A lysine juts from a helix of the target, a regulatory protein from Bacteroidota, and meets a cluster of phenylalanines and a glutamate on an antibody Fv. Nearby, the antibody's other chain covers a short target loop and the helix leading into it. Every structure and binding outcome here is an in silico prediction, with nothing measured.

Target sequence, possibly a single domain: MNYRIKEVCRRKGLMMKDLAEKLGMTEVGLSKSLNGNPTVSRLEEIAKVLDVDFMELFEREDGTITCPNCGKKFKMMD

Starting Fv: VH: EVKLVESGGDLVKPGGSLKLSCAASGFTFSSYFMSWVRQTPDKRLEWVATINRDGSYTYYPDSVKGRFTISRDNAKNTLYLQIDSLKSEDTAIYFCARNGDAPEMEYWGQGTSVTVSS VL: DIVMTQSPATLSVTPGDRVSLSCRASQTIDFFLHWYQQKSHESPRLLIKFADELESGIPSRFSGSGSGSDFTLSINSVEPEDVGVYYCQNGFSPPVTFGGGTKLEIK

Predicted structure:
């Protein structure tokens, strides 16, 4: 499952294949990482490469963020 | 049949330079990431460089960064490794490898031997 | 750097034995773990990718299991031609790192 990663890429003028290559893998490899069980470490690396705050990868319409690993909802601060 | 043939290994002195080549055939070379992996005399395997499809990204471990340069010529189906400021710890068999998606080493060449000795 | 630790260093077996080779990563690598076989005087050969996906042309007696940081390569009935060194590789994040190898030999 792709979080907001594709949308953030589009906003930064990048395709998913560009992100994958910045991470040292093919788009197939990145897709395997994201559709399986992505670690927090993997998502932090993605945020760093995209130059965005980590929490931007999870933003939702109602101002809550859902943890991809545990399903808990968190409210955005500020 | 995927085939990778390394060449250019030699006996060199510390501080010297060497350029390795890898001729690729049996697949669309420009569609794959490529890597160099070396095997030291104690049989340890050490990754030393990866290059993406068009050569716009290159990747190195800290141990060789600044001294090794991976490059490719997609028109000639050839991968290169420029090794500068050679040290005794660079003594190894250098393998050319075609990468899979993340990145496994799908196919390996037979290797070319580099010996750094006074 | 992700350290890959293999055990045992050497495994002496009789043909027909079921054997298991261990690989442990110093941090989670999910399923981005690859296995290689290197026979004497040969280049390494990819056996298993992504922890459990058998590469085309590899005998079905080889299998892989595990995820996270603990991985196992199994040979369900060792044959004499399986003698060699087996390496695991981190494919999760740079730098790419290999384990120190497990030497499989016939006693």
């Amino acid at each position: 499952m792709n979080y907001r990663i594709k949308e953030v890429c589009r906003r930064k003028g990048l395709m998913m294949k560009d992100l994958a290559e910045k991470l040292g893998m093919t788009e197939v490899g990145l897709s395997k990482s994201l559709n399986g069980n992505p670690t927090v470490s993997r998502l932090e690396e993605i945020a760093k490469v995209l130059d965005v705050d980590f929490m931007e990868l999870f933003e939702r319409e109602d101002g809550t963020i859902t943890c991809p690993n545990c399903g808990k909802k968190f409210k955005m601060m500020d | 049949e995927v085939k990778l043939v390394e060449s250019g290994g030699d006996l060199v002195k510390p501080g010297g330079s060497l350029k390795l080549s890898c001729a690729a055939s049996g697949f669309t070379f420009s569609s794959y990431f490529m890597s160099w992996v070396r095997q030291t005399p104690d049989k340890r395997l050490e990754w030393v460089a990866t290059i993406n499809r068009d050569g716009s990204y290159t990747y190195y471990p800290d141990s060789v960064k600044g001294r090794f340069t991976i490059s490719r010529d997609n028109a000639k189906n050839t991968l290169y490794l420029q090794i500068d400021s050679l040290k005794s710890e660079d003594t190894a068999i250098y393998f050319c490898a075609r990468n899979g998606d993340a990145p496994e080493m799908e196919y390996w060449g037979q290797g070319t031997s580099v010996t750094v000795s006074s | 750097d992700i350290v890959m630790t293999q055990s045992p260093a050497t495994l002496s077996v009789t043909p027909g034995d079921r054997v298991s080779l261990s690989c442990r990563a110093s941090q989670t690598i999910d399923f981005f773990l690859h296995w290689y076989q290197q026979k004497s005087h040969e280049s390494p050969r990819l056996l298993i990718k992504f922890a459990d996906e058998l590469e085309s042309g590899i005998p079905s007696r080889f299998s892989g299991s595990g995820s996270g940081s603990d991985f196992t390569l199994s040979i369900n009935s060792v044959e004499p031609e399986d003698v060699g060194v087996y390496y695991c590789q981190n494919g999760f994040s740079p730098p790419v790192t290999f384990g120190g190898g497990t030497k499989l030999e016939i006693k």

Numbering is sequential along each chain. Antibody residues are marked VH or VL, and unmarked residues belong to the target. Each candidate is built from and compared with the parent, the best design so far.

## Candidate 1: VH R53D/D101E

VH R53 in CDR-H2 forms a salt bridge with E21. VH D101 in CDR-H3 hydrogen-bonds to T26 through backbone and side chain and touches V28. The pair weakens predicted affinity, and no reliable pose emerges. Repulsion from E21 or the glutamate's extra length could be responsible.

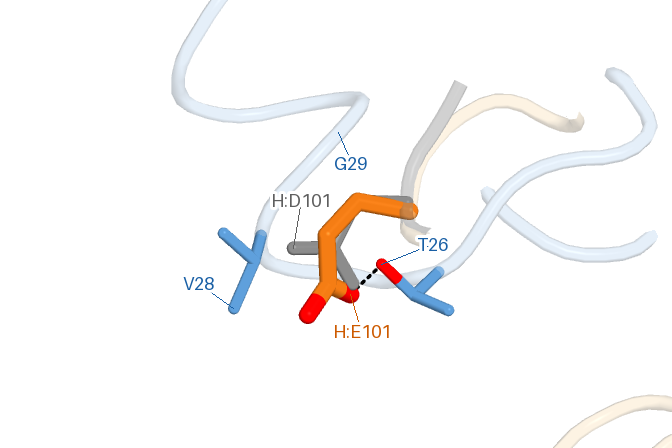
VH D101E near T26, V28 and G29, with the old side chain gray, the new one orange and target residues blue. Here and below, any dashes link polar atoms that lie close in one sampled model; a bond that most other predictions lack is treated as absent in the text.

## Candidate 2: VH Y59N, VL F92I

VH Y59 hydrogen-bonds to the E21 backbone and lies against G24. VL F92 in CDR-L3 rests on R42 and bonds to it through its backbone. These changes appear to leave modelled binding about the same, so the parent stays.

The pose shifts. VH N59 has no lasting contact, VH D101 loses part of its hold on T26, and VL I92 keeps the R42 bond while touching T39. New contacts, including VH Y57 against L23 and G24, may compensate.

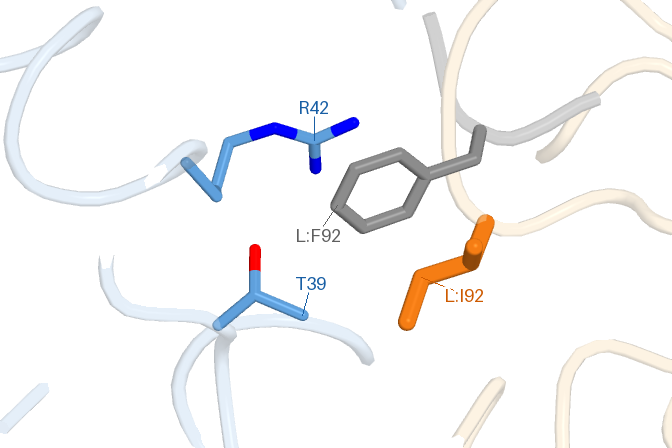
VL F92I with T39 and R42.

## Candidate 3: VH Y57L, VL T28S

VH Y57 touches E21 and K22 and hydrogen-bonds to the latter, while VL T28 grazes T39. Predicted affinity improves, and this becomes the parent. VH L57 touches only E21, and VL S28 still grazes T39. The K22 bond seems dispensable, but the contacts do not explain the gain.

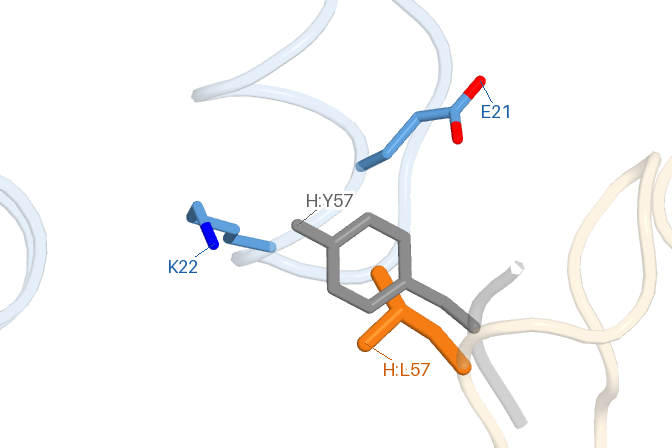
VH Y57L with E21 and K22.

## Candidate 4: VL D30S/F92L

In this parent, VL D30 in CDR-L1 touches N37 and hydrogen-bonds to its backbone, and VL F92 rests on R42. Predicted affinity falls sharply, with no dependable pose. Isoleucine was tolerated at VL 92 in candidate 2, which casts some suspicion on the serine, though neither change is isolated.

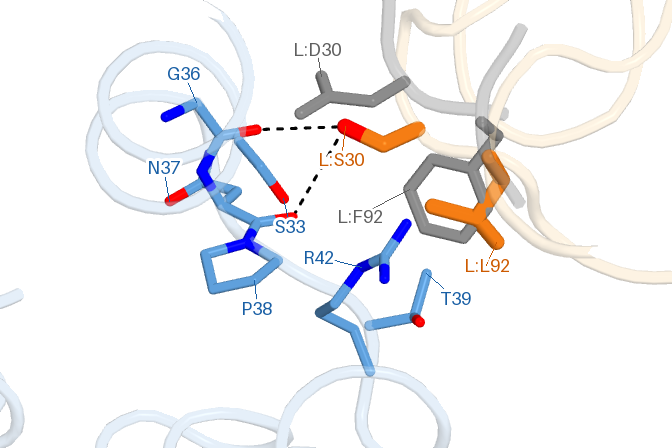
VL D30S/F92L with S33, G36, N37, P38, T39 and R42.

## Candidate 5: VL F32S

VL F32 lies against K32 and S33 on a target helix. The change appears to impair modelled binding. Serine makes no lasting contact, and a new bond from VL D30 to the T39 backbone does not compensate. The ring probably supplies needed cover for the lysine's hydrocarbon stem.

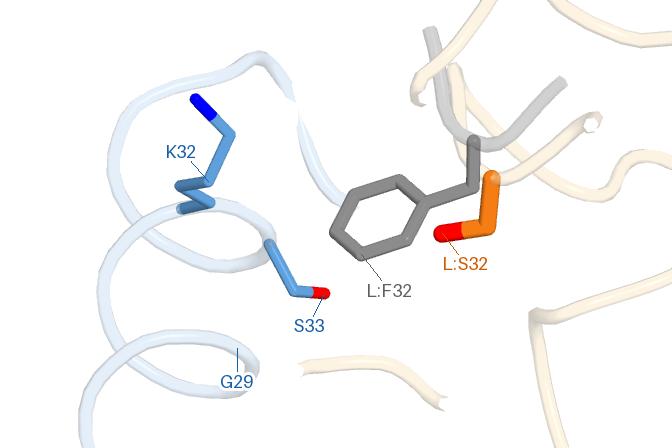
VL F32S with G29, K32 and S33.

## Candidate 6: VH R53P, VL P94L

VH R53 pairs with E21, and VL P94 brushes L23. Computed affinity improves, and both changes carry forward. VH P53 only skims E21, while VL L94 lightly touches L23 and G24. The salt bridge is therefore expendable here. Proline may steady CDR-H2, or leucine may fit the target better; the contacts cannot say.

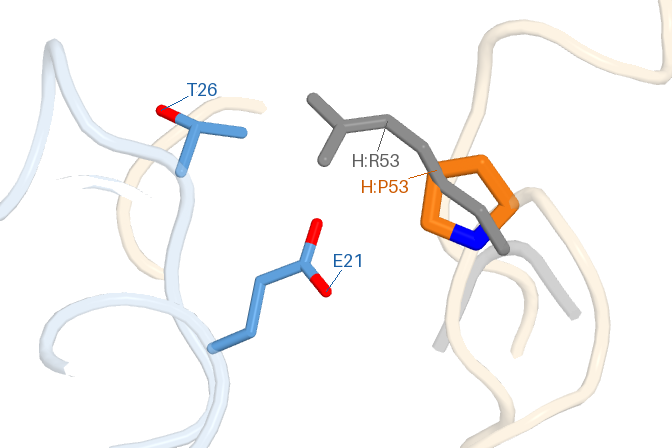
VH R53P with E21 and T26.

## Candidate 7: VH Y59I, VL D30S

VH Y59 bonds to the E21 backbone and covers G24, and VL D30 now rests against T39. The pair greatly weakens predicted affinity, leaving no trustworthy pose. Isoleucine cannot make the tyrosine's hydrogen bond, but VL D30S also featured in the steep drop of candidate 4, so either could be the cause.

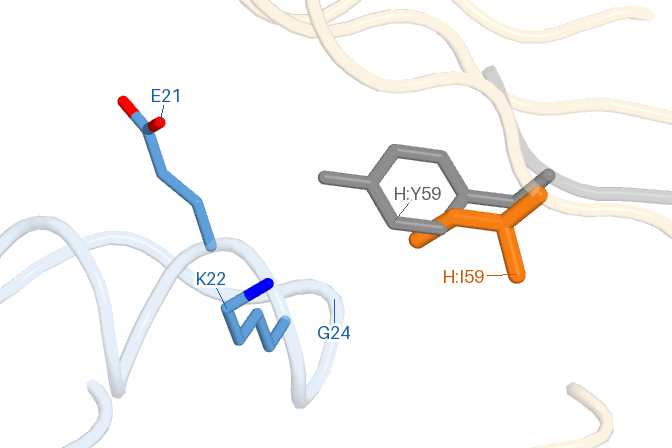
VH Y59I with E21, K22 and G24.

## Candidate 8: VH N52G

VH N52 hydrogen-bonds to E21. The change appears to impair modelled binding severely, and the complex has no reliable pose. Glycine removes the amide and adds flexibility, so it may both release E21 and loosen CDR-H2.

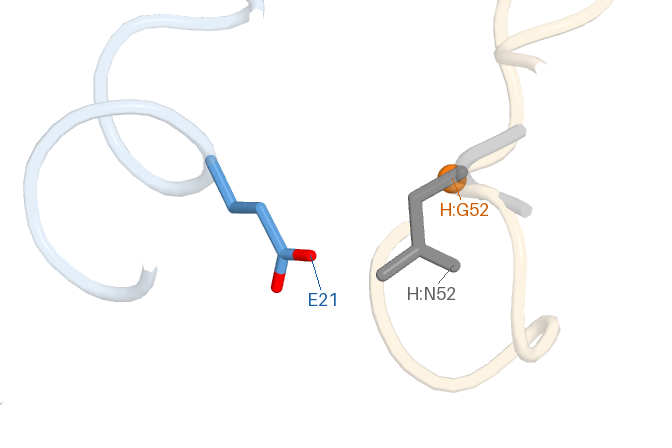
VH N52G with E21.

## Candidate 9: VH D101M

VH D101 hydrogen-bonds to T26 and sits against T26 and V28. Predicted affinity is badly compromised, with no dependable pose. Methionine is longer and cannot replace the carboxylate's hydrogen bonding, which suggests that this spot needs a compact polar group.

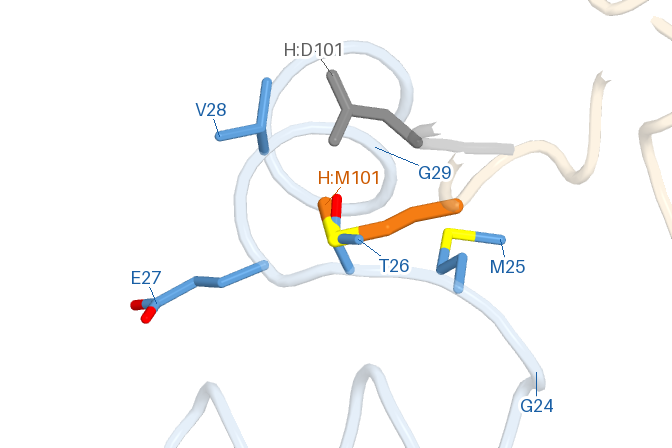
VH D101M laid onto the parent's pose, with G24, M25, T26, E27, V28 and G29.

## Candidate 10: VH D101T, VL F31M

VH D101 holds T26 and touches V28, while VL F31 lies against K32. Together the changes weaken predicted affinity by a wide margin.

VH T101 keeps the backbone bonds and the V28 contact but loses its side-chain bond and packing with T26. VL M31 still touches K32, but VL F32 no longer does. Both ends of the interface probably suffer.

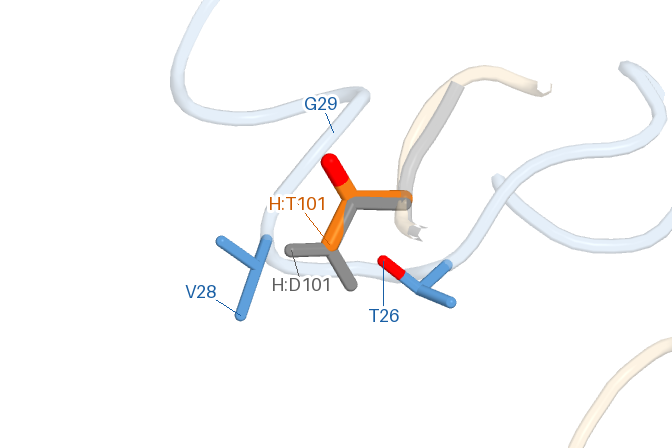
VH D101T with T26, V28 and G29.

## Candidate 11: VL E53D

VL E53 in CDR-L2 forms a salt bridge with K32. The change appears to have essentially no effect on modelled binding, and the parent stays. The shorter aspartate makes no lasting contact, so this bridge likely adds little, as is common for exposed charge pairs.

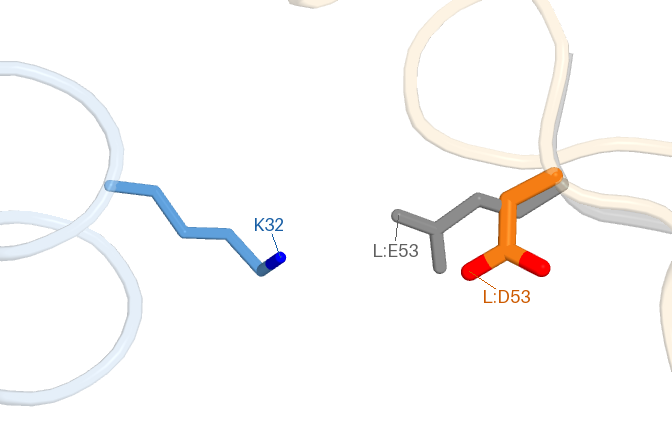
VL E53D with K32.

## Candidate 12: VL D30H

VL D30 rests against T39 in a target loop. Predicted affinity is compromised. Histidine also touches T39, so the contacts offer no explanation. Taken with the two candidates carrying serine here, the result hints that the carboxylate itself is useful.

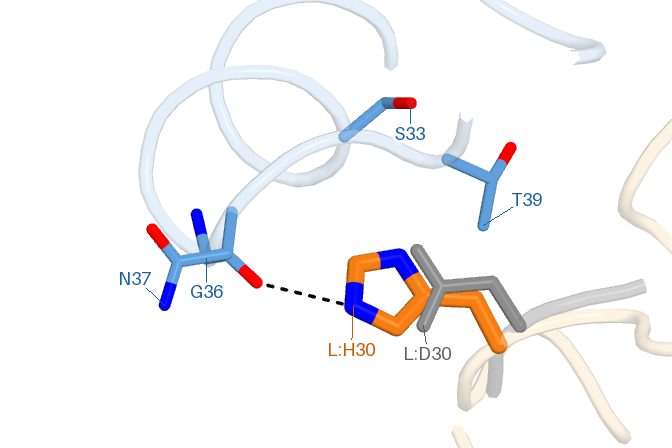
VL D30H with S33, G36, N37 and T39.

## Candidate 13: VH F33V, VL F50E

VH F33 in CDR-H1 spans E21, G24, M25 and T26, and VL F50 lies against K32. The pair drastically weakens predicted affinity, and no credible pose remains. Valine probably covers too little surface, and glutamate may be a poor substitute for a ring despite complementing the lysine's charge. Their shares cannot be separated.

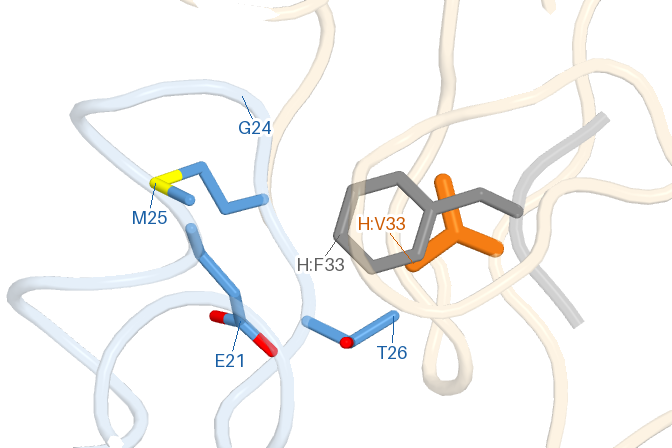
VH F33V with E21, G24, M25 and T26.

## Candidate 14: VH P103K

VH P103 in CDR-H3 just brushes G24. The change appears to improve modelled binding and joins the parent. Lysine lies against G24 and hydrogen-bonds to the backbone of L23. That residue ends a helix, where exposed carbonyls welcome a positive donor, which plausibly explains the gain.

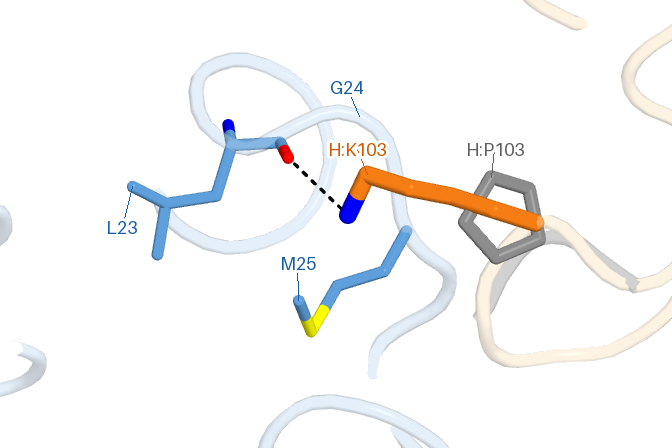
VH P103K with L23, G24 and M25.

## Candidate 15: VL I29V/S93T

Neither VL I29 nor VL S93 has a lasting target contact. Predicted affinity is essentially unaltered, and neither change is kept. VL V29 remains out of contact, while VL T93 gains a hydrogen bond to E45. A bond at the rim may do little more than replace one to water.

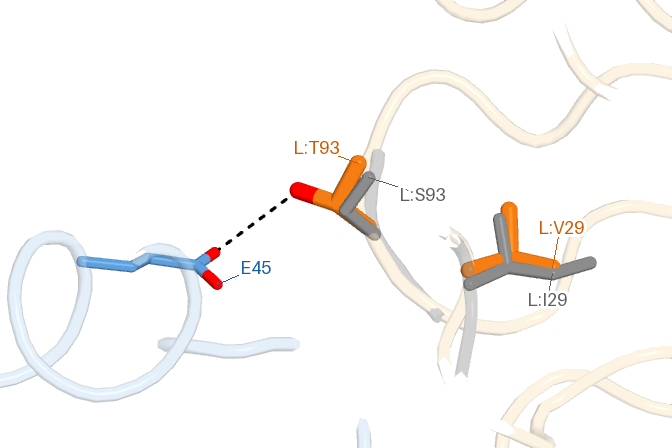
VL I29V/S93T with E45.

## Candidate 16: VH Y59V, VL F92M

VH Y59 contacts E21 and G24, and VL F92 now lies against both S41 and R42. The pair greatly weakens computed affinity.

VH V59 has no lasting contact, and VL M92 keeps R42 but trades S41 for T39. VH L57 loses E21, VL D30 loses T39, and VH K103 approaches the like-charged R42. This wider disturbance may matter more than the tyrosine's own contacts, whose loss candidate 2 tolerated.

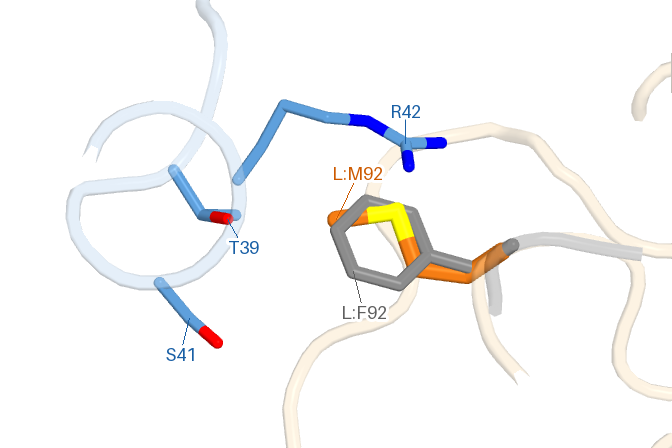
VL F92M with T39, S41 and R42.

## Candidate 17: VL I29V

VL I29 makes no persistent contact with the target. Alone, the change appears to leave modelled binding as it is, and the parent stays. Valine is likewise out of contact and presumably supports CDR-L1 about as well.

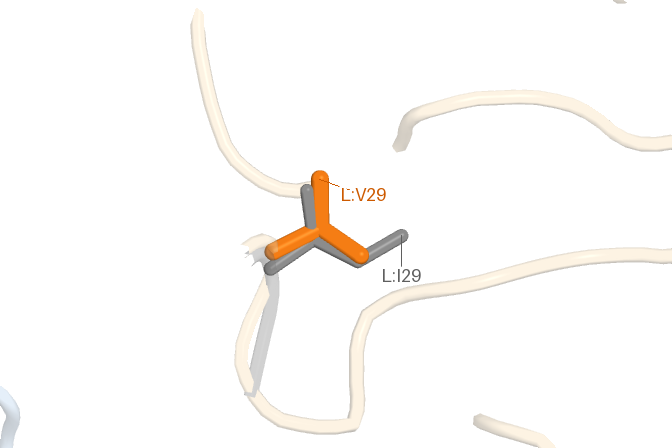
VL I29V, with no target residue near enough to draw.

## Candidate 18: VH D101T, VL F31W

VH D101 bonds to T26 and touches V28, and VL F31 rests on K32. Predicted affinity is compromised.

VH T101 keeps its backbone bonds and packing but lacks the side-chain bond to T26. VL W31 lies against S33 and G36 instead of K32, and VL F32 loses K32 too, although VL D30 gains a bond to T39. As in candidate 10, the loss may come from either T26 or K32.

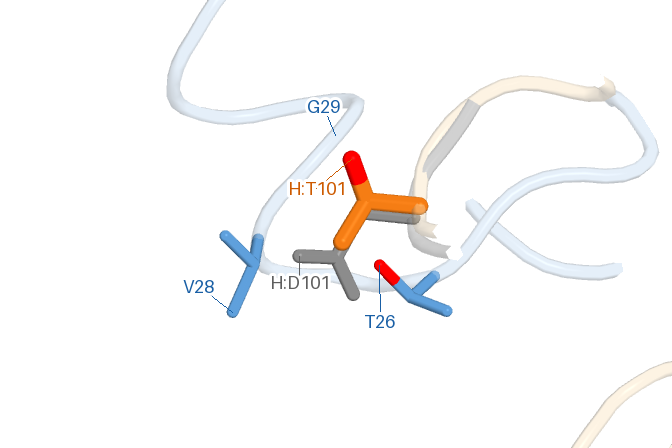
VH D101T with T26, V28 and G29.

## What the target wants

The best design is candidate 14, carrying VH R53P/Y57L/P103K and VL T28S/P94L. Its modelled interface is confident, and its predicted binding is far better than that of the starting Fv.

Final Fv: VH: EVKLVESGGDLVKPGGSLKLSCAASGFTFSSYFMSWVRQTPDKRLEWVATINPDGSLTYYPDSVKGRFTISRDNAKNTLYLQIDSLKSEDTAIYFCARNGDAKEMEYWGQGTSVTVSS VL: DIVMTQSPATLSVTPGDRVSLSCRASQSIDFFLHWYQQKSHESPRLLIKFADELESGIPSRFSGSGSGSDFTLSINSVEPEDVGVYYCQNGFSLPVTFGGGTKLEIK

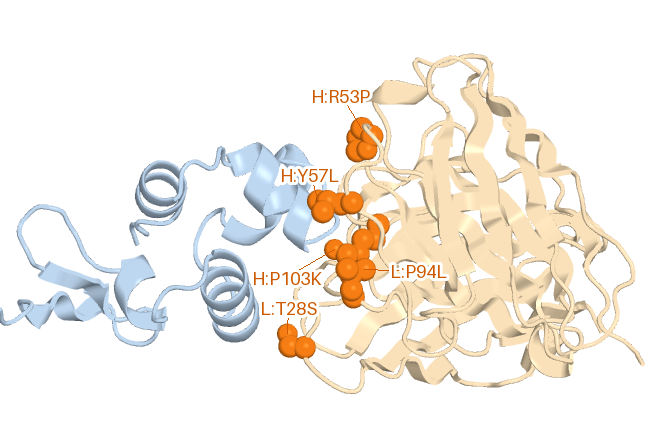
The final complex, with the target pale blue, the Fv pale orange and side chains that differ from the start as orange spheres.

Along E21 to T26, the predictions favor an amide at VH 52 to meet E21, aspartate at VH 101 to hold T26, and lysine at VH 103 to reach the L23 backbone. They also support keeping the rings of VH F33 and VH Y59, although these were only changed in pairs.

Around K32, they favor aromatic cover from VL F31, F32 and F50, with direct evidence only for VL F32. Aspartate is preferred at VL 30 beside T39, and VL F92 completes the interface at S41 and R42.

The salt bridges from VH 53 and VL 53 and the hydrogen bond to K22 appear optional. The changes to avoid are those that strip the side chain from VH 52, replace the aspartate at VH 101 or VL 30, or take rings away from K32.